# Mutating a minibinder against a right-handed beta helix protein

The target is a bacterial right-handed beta helix domain-containing protein.

Target sequence: MIQNNVFYDNVRPLSISVAFALDDSNTFHNPEAATETNTYNGIFVESINHISAHIAWDETEVAFVIDDNDFWVNSGASLTLGDDVALKFRPDSVMLLEDGTSQLIVAGGVNDKESSVVFTSYKDDSVKGDTNADGAATTPATGDWGGIYDDTADAPYYLSWSNIYYDELH

Starting binder sequence: SSITIPIQMSKDKDVTVNVDGKEKTKEKPEKPEKPGDVNTVDVDVKDVVVRVKNYGGKNEIEVFPKSER

Computed backbone of the complex, before any changes:
């Protein structure tokens, strides 16, 4: 669990493996001057390994940034996302739920819709700020990232939840 | 494991890591002499590495298990 840290005046304040949980106790700005943040103000997830345990992400100040077309929740594993958590996906990134024992759990008690959790493009500055540090230079668009592939049922499909933006379907 | 990286405004040279109530403090990496170079300091606490990288006077912070070093 990564907890009670203060990150400011960094290029990239935090890069993590998928093995780490986060609560909502971390700060990504100078407590004495809140406009002093980090250049790429986000949590960058290095997903060389798949999620193979029960991991909870509850940090809400900045987005989690996914940069891998192999971002998987393995068999028997889970990713739990707390209220107001956001994931941003870089181009060509895809999330996969491997089989019927893999779980994506979002706040609101369901695996879909009507949640305060957001899945969106790395270019989407309307969510958790200008995480890609380009100001208004890029605009998010449908097809920016691959989406969430649900392989937990007999016929796999991409999730069509109302809180998924700018993937191939939205 | 809990990780705390306190920022002390008067101690810009140091990083303090708290993992499961055990603290370790180490000097932060100095600014590299050449543009494009990276200076790195690892802080090892229990099963966790906190790696501080300095890029031209600014830092990037990585956290990973010791088994992944």
């Amino acid at each position: 669990m990564i907890q009670n840290n203060v990150f400011y005046d960094n290029v990239r304040p935090l890069s993590i493996s998928v093995a780490f949980a986060l609560d909502d106790s971390n700060t990504f700005h100078n407590p004495e001057a809140a406009t002093e943040t980090n250049t790429y103000n986000g949590i960058f997830v290095e997903s060389i390994n798949h999620i193979s345990a029960h991991i909870a992400w509850d940090e809400t100040e900045v987005a989690f940034v996914i940069d891998d077309n192999d971002f998987w929740v393995n068999s028997g594993a889970s990713l739990t996302l707390g209220d107001d958590v956001a994931l941003k996906f870089r181009p060509d990134s895809v999330m996969l739920l491997e089989d019927g024992t893999s779980q994506l759990i979002v706040a609101g008690g369901v695996n879909d819709k009507e949640s305060s959790v957001v899945f969106t493009s790395y270019k989407d500055d309307s969510v958790k700020g200008d995480t890609n540090a380009d100001g208004a230079a890029t605009t998010p668009a449908t097809g920016d990232w691959g989406g969430i592939y649900d392989d937990t049922a007999d016929a796999p499909y991409y999730l069509s939840w109302s809180n998924i933006y700018y993937d191939e379907l939205h | 494991s809990s990780i705390t990286i306190p920022i002390q405004m008067s101690k810009d040279k140091d990083v303090t890591v708290n993992v499961d109530g055990k603290e370790k403090t180490k000097e932060k990496p100095e600014k590299p002499e050449k543009p494009g170079d990276v200076n790195t300091v690892d802080v090892d606490v229990k099963d966790v590495v906190v790696r501080v990288k300095n890029y031209g006077g600014k830092n990037e912070i990585e956290v990973f298990p010791k088994s992944e070093r």

All structures and binding outcomes here come from prediction rather than measurement.

## Trial 1: Glu60Arg

How would the binder mutation Glu60Arg change the interaction with the target? It is predicted to weaken it. This reverses a charge in binder strand 5, but neither version has a reliable pose, so contacts cannot explain the result. The starting design remains the template, the best design so far.

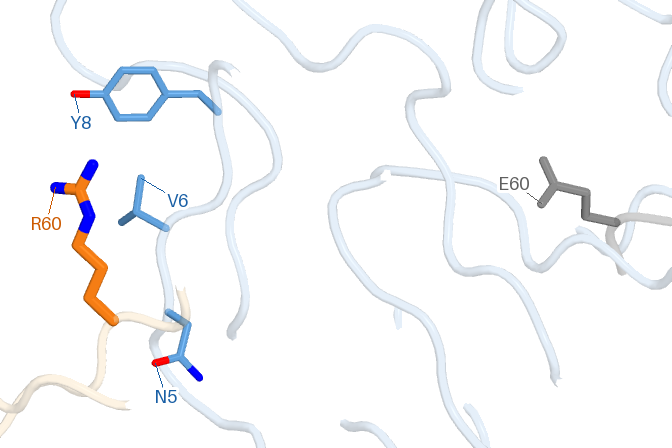
Glu60Arg is shown with the old side chain in gray, the new one in orange, and target Asn5, Val6 and Tyr8 in blue. Throughout, dashed lines are the polar contacts of just the one model drawn; only those that persist from model to model count as bonds in the text.

## Trial 2: Ile7Asp + Phe64Val

With Ile7Asp + Phe64Val, does the binder become less sticky toward the target? Yes, it is predicted to be less sticky. A hydrophobic loop residue turns acidic and strand 5 loses an aromatic ring. The binder's placement stays uncertain, leaving the cause open.

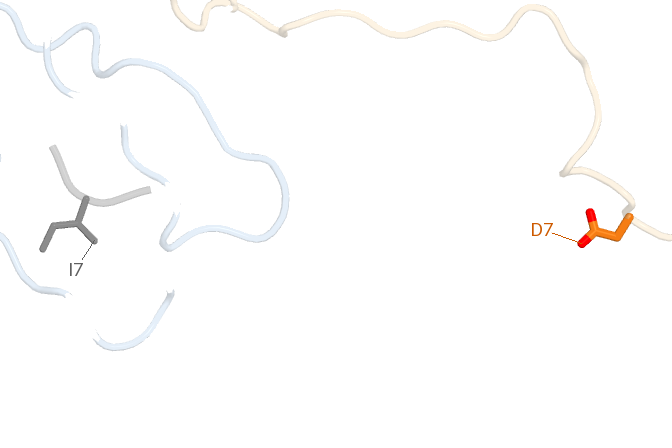
Ile7Asp is shown with no target residue close enough to draw.

## Trial 3: Phe64Ala

Does Phe64Ala make the binder–target association less stable? Yes, the modelled association becomes less stable. Both trials that shrink Phe64 fare worse, hinting that its bulk matters, though no trustworthy pose shows how.

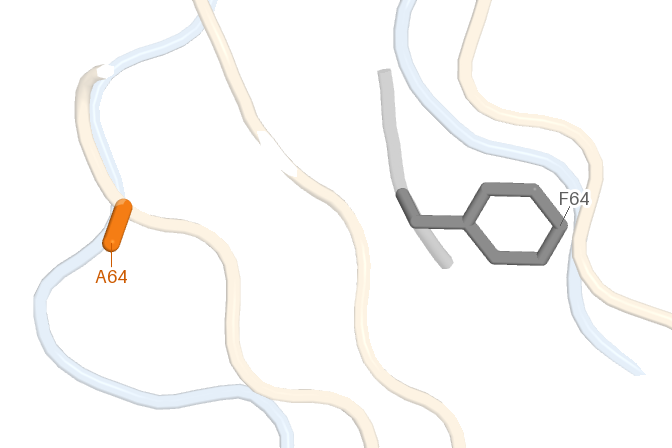
Phe64Ala appears with no target residue within drawing range.

## Trial 4: Thr4Gln + Asn59Leu

Would Thr4Gln + Asn59Leu make the binder better? Probably not; predicted binding looks about the same. The template has no dependable contacts to compare, while here binder Gln4 grazes target Asn4 and Asn5, and Leu59 forms a backbone hydrogen bond with target Val11. Neither mutation is kept.

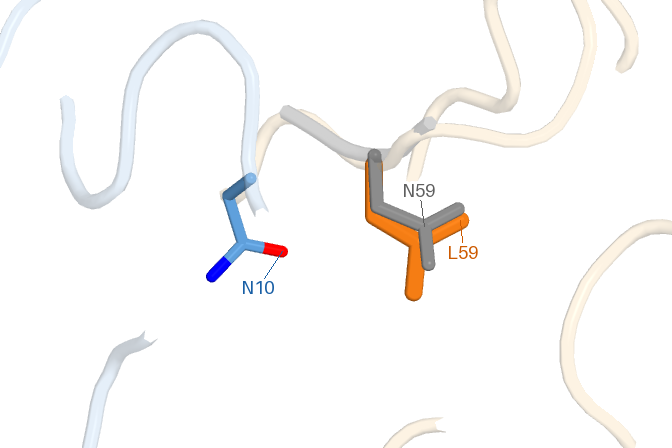
Asn59Leu is shown with target Asn10.

## Trial 5: Ile7Pro + Met9Asn

How would Ile7Pro + Met9Asn change the interaction? It is expected to weaken it. The binder loop gives up two sizeable hydrophobic side chains, and proline removes a backbone hydrogen bond donor. Neither design docks convincingly, so these are only possible causes.

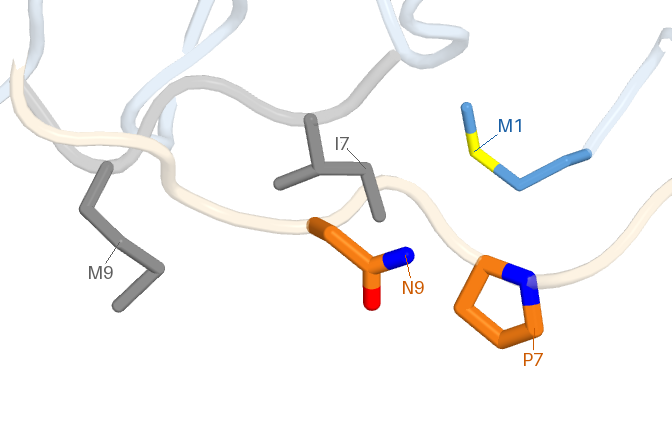
Ile7Pro + Met9Asn is shown with target Met1.

## Trial 6: Ile5Arg

With Ile5Arg, does the binder become less sticky? Yes, less sticky in the prediction. A long, charged side chain replaces a hydrophobic one in the binder loop, with no settled pose before or after to explain the decline.

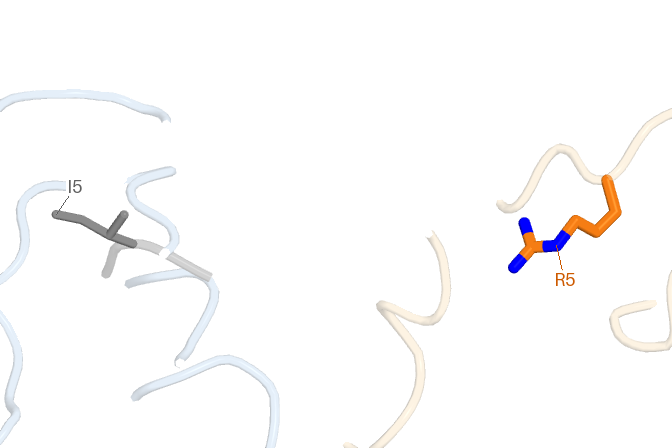
Ile5Arg is shown with no target residue near enough to include.

## Trial 7: Ile7Leu + Lys58Asn

Does Ile7Leu + Lys58Asn make the association less stable? Yes, its computed stability falls. The loop residue changes shape and strand 5 loses a positive charge, but the docking remains too uncertain to blame either.

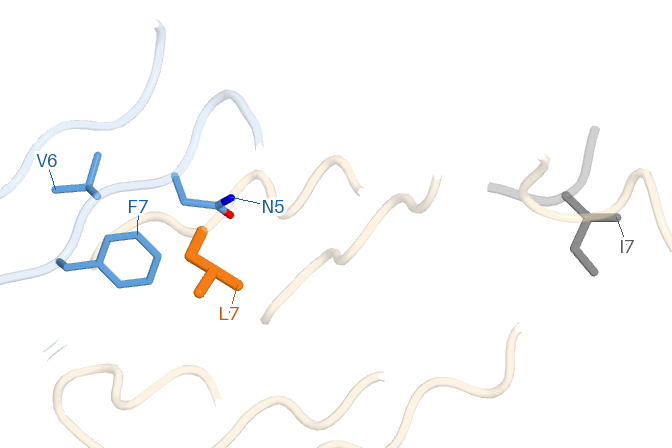
Ile7Leu is shown with target Asn5, Val6 and Phe7.

## Trial 8: Glu60Lys + Pro65Phe

Would Glu60Lys + Pro65Phe make the binder better? Probably not; predicted binding looks worse. A positive charge at binder position 60 again accompanies a decline, although the new aromatic ring could contribute. No reliable contacts settle the matter.

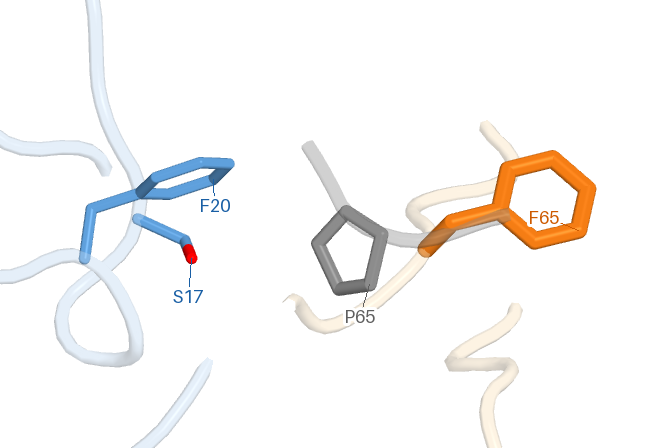
Pro65Phe is shown with target Ser17 and Phe20.

## Trial 9: Ile7Met + Glu62Arg

How would Ile7Met + Glu62Arg change the interaction? It is predicted to strengthen it greatly, and this variant becomes the template.

The previously uncertain binder now has a defined pose. Its loop residue Met7 rests against target Asn5 and Phe7, with a backbone hydrogen bond to Asn5. In strand 5, Arg62 lies against target Ser15 and forms a salt bridge with target Glu46. The old glutamate may have repelled Glu46, while flexible methionine may fit well beside the aromatic ring. Neither mutation is tested alone, so the gain belongs to the pair.

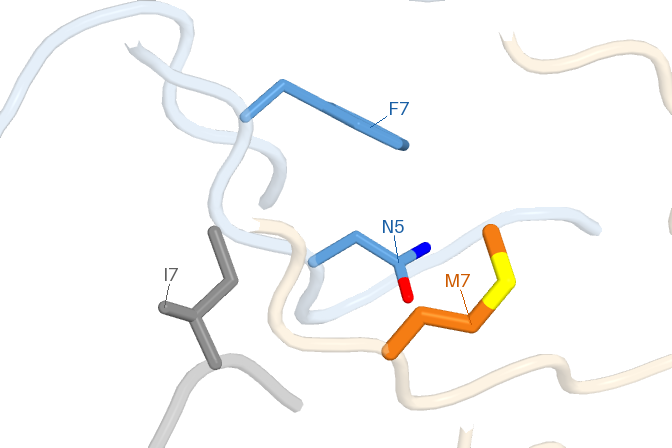
Ile7Met is shown with target Asn5 and Phe7, the old binder overlaid on the new pose.

## Trial 10: Ile5Leu + Asn59Val

With Ile5Leu + Asn59Val, does the binder become less sticky? Yes, it is predicted to be far less sticky. Leu5 keeps the backbone hydrogen bond to target Asn5 and adds packing against Asn5 and Phe7. Val59 keeps the backbone pairing with target Val11 and extends it to Arg12.

Elsewhere, however, binder Lys58 loses its salt bridge with target Asp9, and binder Glu60 and Ile61 lose their packing against target Val11 and Pro13, respectively. These losses may outweigh the local gains.

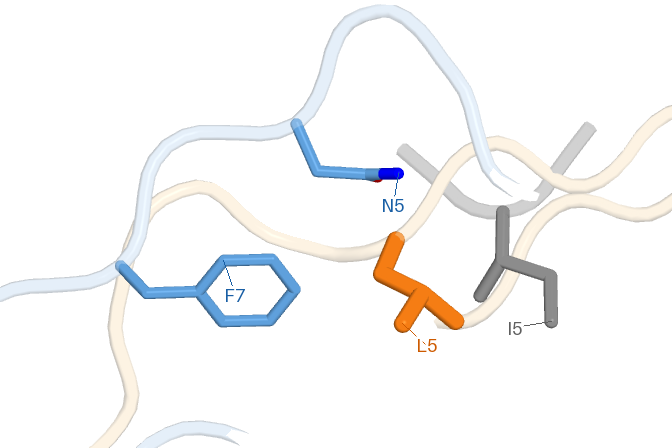
Ile5Leu is shown with target Asn5 and Phe7.

## Trial 11: Ile5Tyr + Ile61Trp

Does Ile5Tyr + Ile61Trp make the association less stable? Yes, far less stable in the model. In the template, Ile5 hydrogen-bonds through its backbone to target Asn5, while Ile61 nestles against target Asn10 and Pro13 and pairs with the backbone of Arg12 and Ser15. The variant has no convincing pose, perhaps because the larger rings crowd the backbones apart.

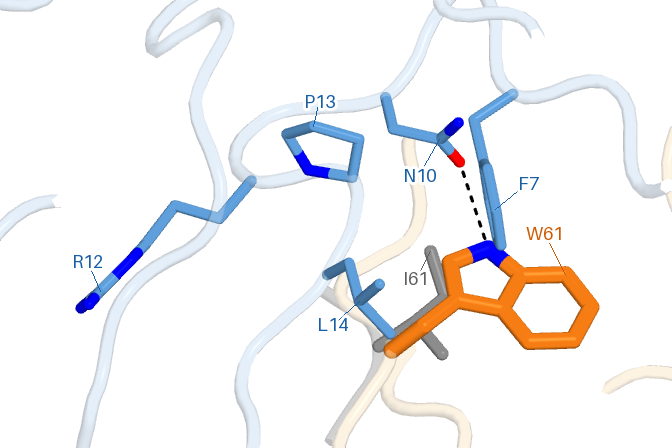
Ile61Trp is shown with target Phe7, Asn10, Arg12, Pro13 and Leu14.

## Trial 12: Met9Gln + Glu60Phe

Would Met9Gln + Glu60Phe make the binder better? Probably not; predicted binding looks far worse. The template's Met9 touches target Phe7, and its Glu60 lies against target Val11 and forms a salt bridge with Arg12. The variant cannot be placed reliably, possibly because phenylalanine offers that arginine no opposite charge.

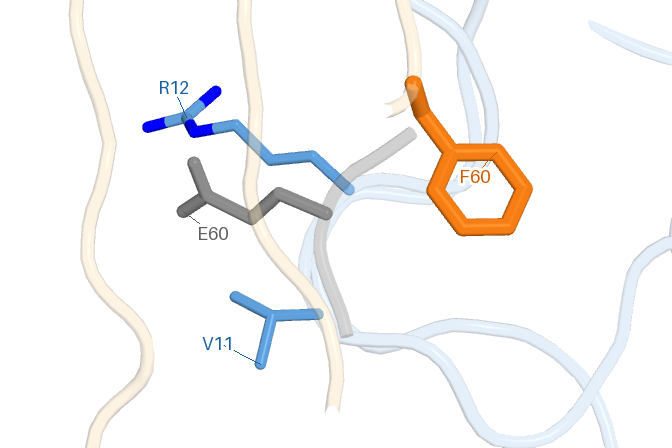
Glu60Phe is overlaid on the earlier pose with target Val11 and Arg12.

## Trial 13: Ile3Val + Val63Asn

How would Ile3Val + Val63Asn change the interaction? It is expected to weaken it sharply. In the template, Ile3 pairs with the backbone of target Met1 and touches Phe20. Binder Val63 sits against target Ile2 and Phe20 and pairs with the backbone of Ser15 and Ser17. After mutation the pose becomes uncertain; a shorter side chain and a polar amide probably suit this hydrophobic patch poorly.

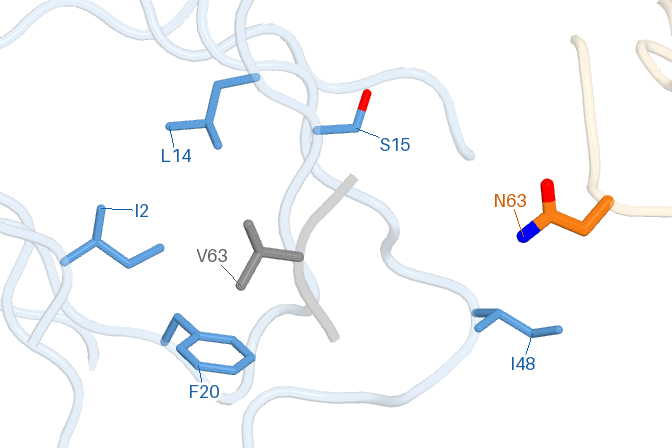
Val63Asn is overlaid on the earlier pose with target Ile2, Leu14, Ser15, Phe20 and Ile48.

## Trial 14: Asn59Tyr + Glu60Asp

With Asn59Tyr + Glu60Asp, does the binder become less sticky? No, it is predicted to become stickier, and both mutations join the template.

Tyr59 preserves the backbone pairing with target Val11. Asp60 gives up packing against Val11 but keeps the packing and salt bridge with target Arg12, adding a hydrogen bond to its backbone. Binder Ser10 also gains contact with target Asp9, while binder Ile61 leaves target Pro13. The shorter acid may fit Arg12 better, though its effect cannot be separated from the tyrosine's.

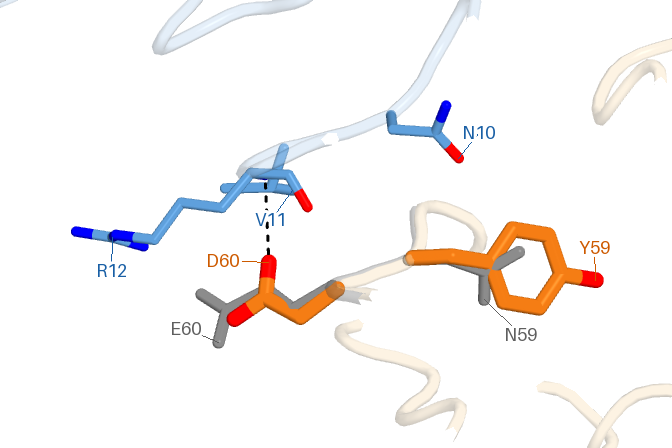
Asn59Tyr + Glu60Asp is shown with target Asn10, Val11 and Arg12.

## Trial 15: Lys58Tyr + Asp60Ile

Does Lys58Tyr + Asp60Ile make the association less stable? Yes, its predicted stability drops steeply. Binder Lys58 and Asp60 form salt bridges with target Asp9 and Arg12, respectively. Uncharged replacements can form neither, which may be why no credible pose remains.

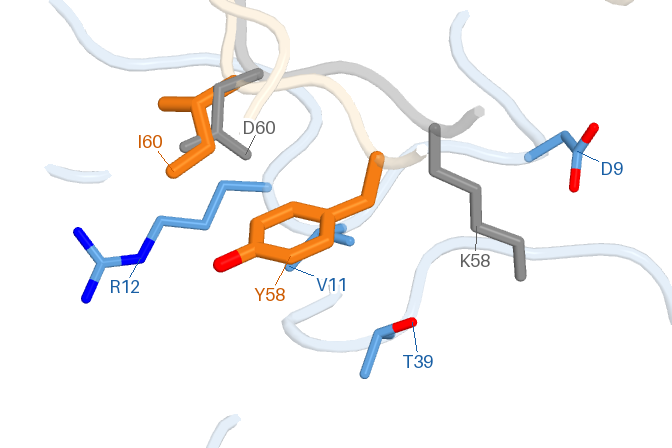
Lys58Tyr + Asp60Ile is shown with target Asp9, Val11, Arg12 and Thr39.

## Trial 16: Ser1Ala + Ile61Val

Would Ser1Ala + Ile61Val make the binder better? Probably not; modelled binding looks worse. Ala1 retains the backbone pairing with target Met1, as does Val61 with target Arg12 and Ser15. However, valine lacks the contact that Ile61 makes with target Phe7 in this template, suggesting that it is too short.

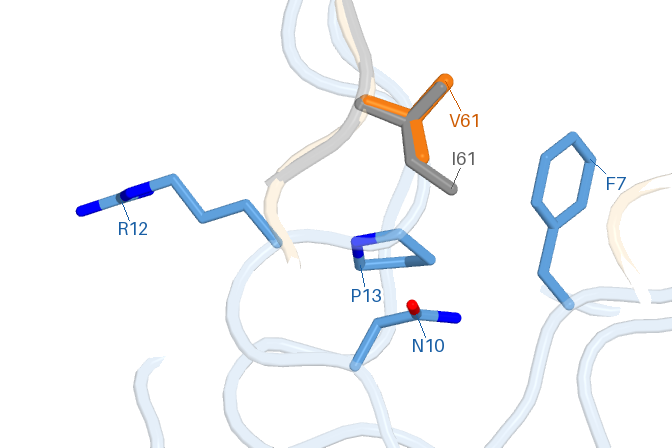
Ile61Val is shown with target Phe7, Asn10, Arg12 and Pro13.

## Trial 17: Asp60Asn + Glu68Thr

How would Asp60Asn + Glu68Thr change the interaction? It is predicted to weaken it greatly. Asn60 still touches target Arg12 and hydrogen-bonds to its backbone, but the salt bridge is gone. Binder loop residue Glu68 hydrogen-bonds to target Ser17 and Asn49, whereas Thr68 only brushes Asn49. Binder Ile61 also shifts from target Phe7 to Asn10 and Pro13. Losing either acid could account for the decline.

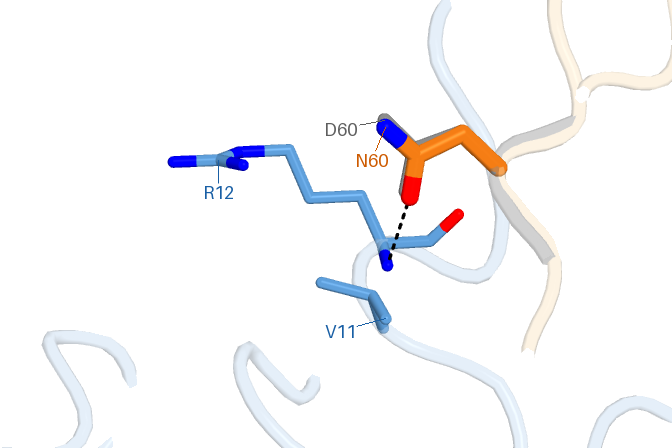
Asp60Asn is shown with target Val11 and Arg12.

## Trial 18: Met9Ser

With Met9Ser, does the binder become less sticky? No, it is predicted to become stickier, and the mutation is kept. The template's Met9 rests against target Asn10, while Ser9 contacts target Tyr8. Binder Met7 gains packing against target Val6, and binder Gln8 gains backbone pairing with target Val6 and Tyr8. Serine may let the loop settle closer to the target. Polarity alone may not suffice, since asparagine and glutamine here fare worse, albeit alongside other mutations in earlier templates.

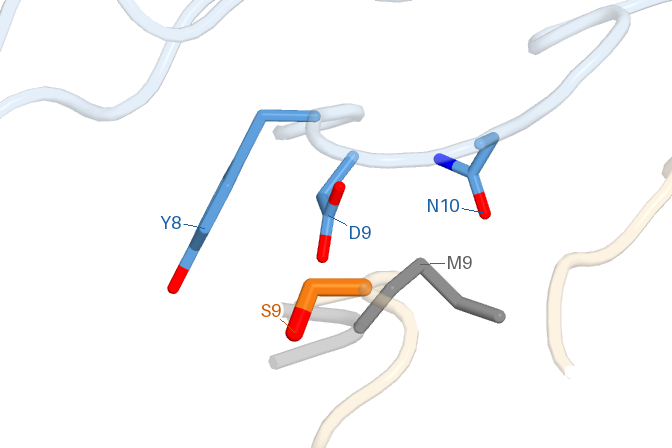
Met9Ser is shown with target Tyr8, Asp9 and Asn10.

## The resulting design

The best design carries Ile7Met + Met9Ser + Asn59Tyr + Glu60Asp + Glu62Arg. It has a confidently modelled interface and is predicted to bind far better than the start.

Final binder sequence: SSITIPMQSSKDKDVTVNVDGKEKTKEKPEKPEKPGDVNTVDVDVKDVVVRVKNYGGKYDIRVFPKSER

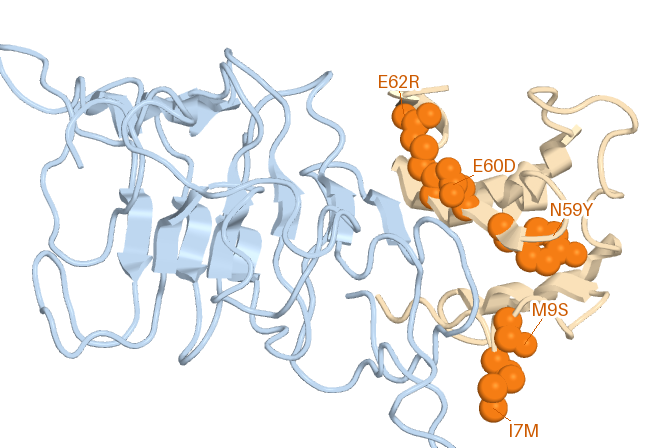
The final complex shows the target in pale blue, the binder in pale orange and the mutated side chains as orange spheres.

## What this target wants from a binder

The predictions favor backbone pairing along two binder segments. Loop positions 1, 3 and 8 pair with target Met1, Gln3, Val6 and Tyr8, while strand positions 59, 61 and 63 pair with target Val11, Arg12, Ser15 and Ser17.

They also favor complementary charges: binder Lys58 opposite target Asp9, an acid at 60 opposite Arg12, and arginine at 62 opposite Glu46. Binder Glu68 adds hydrogen bonds to target Ser17 and Asn49. Medium-sized hydrophobic side chains supply packing, with binder Ile3 and Val63 against target Ile2 and Phe20, Ile61 against target Phe7, and Met7 against target Val6. Small serine suits binder position 9.

Because most mutations come in pairs, individual preferences remain inferences. The predictions argue against removing the binder's paired charges, enlarging or shortening Ile61, shrinking Phe64, or placing a polar side chain against the target's Ile2 and Phe20 patch.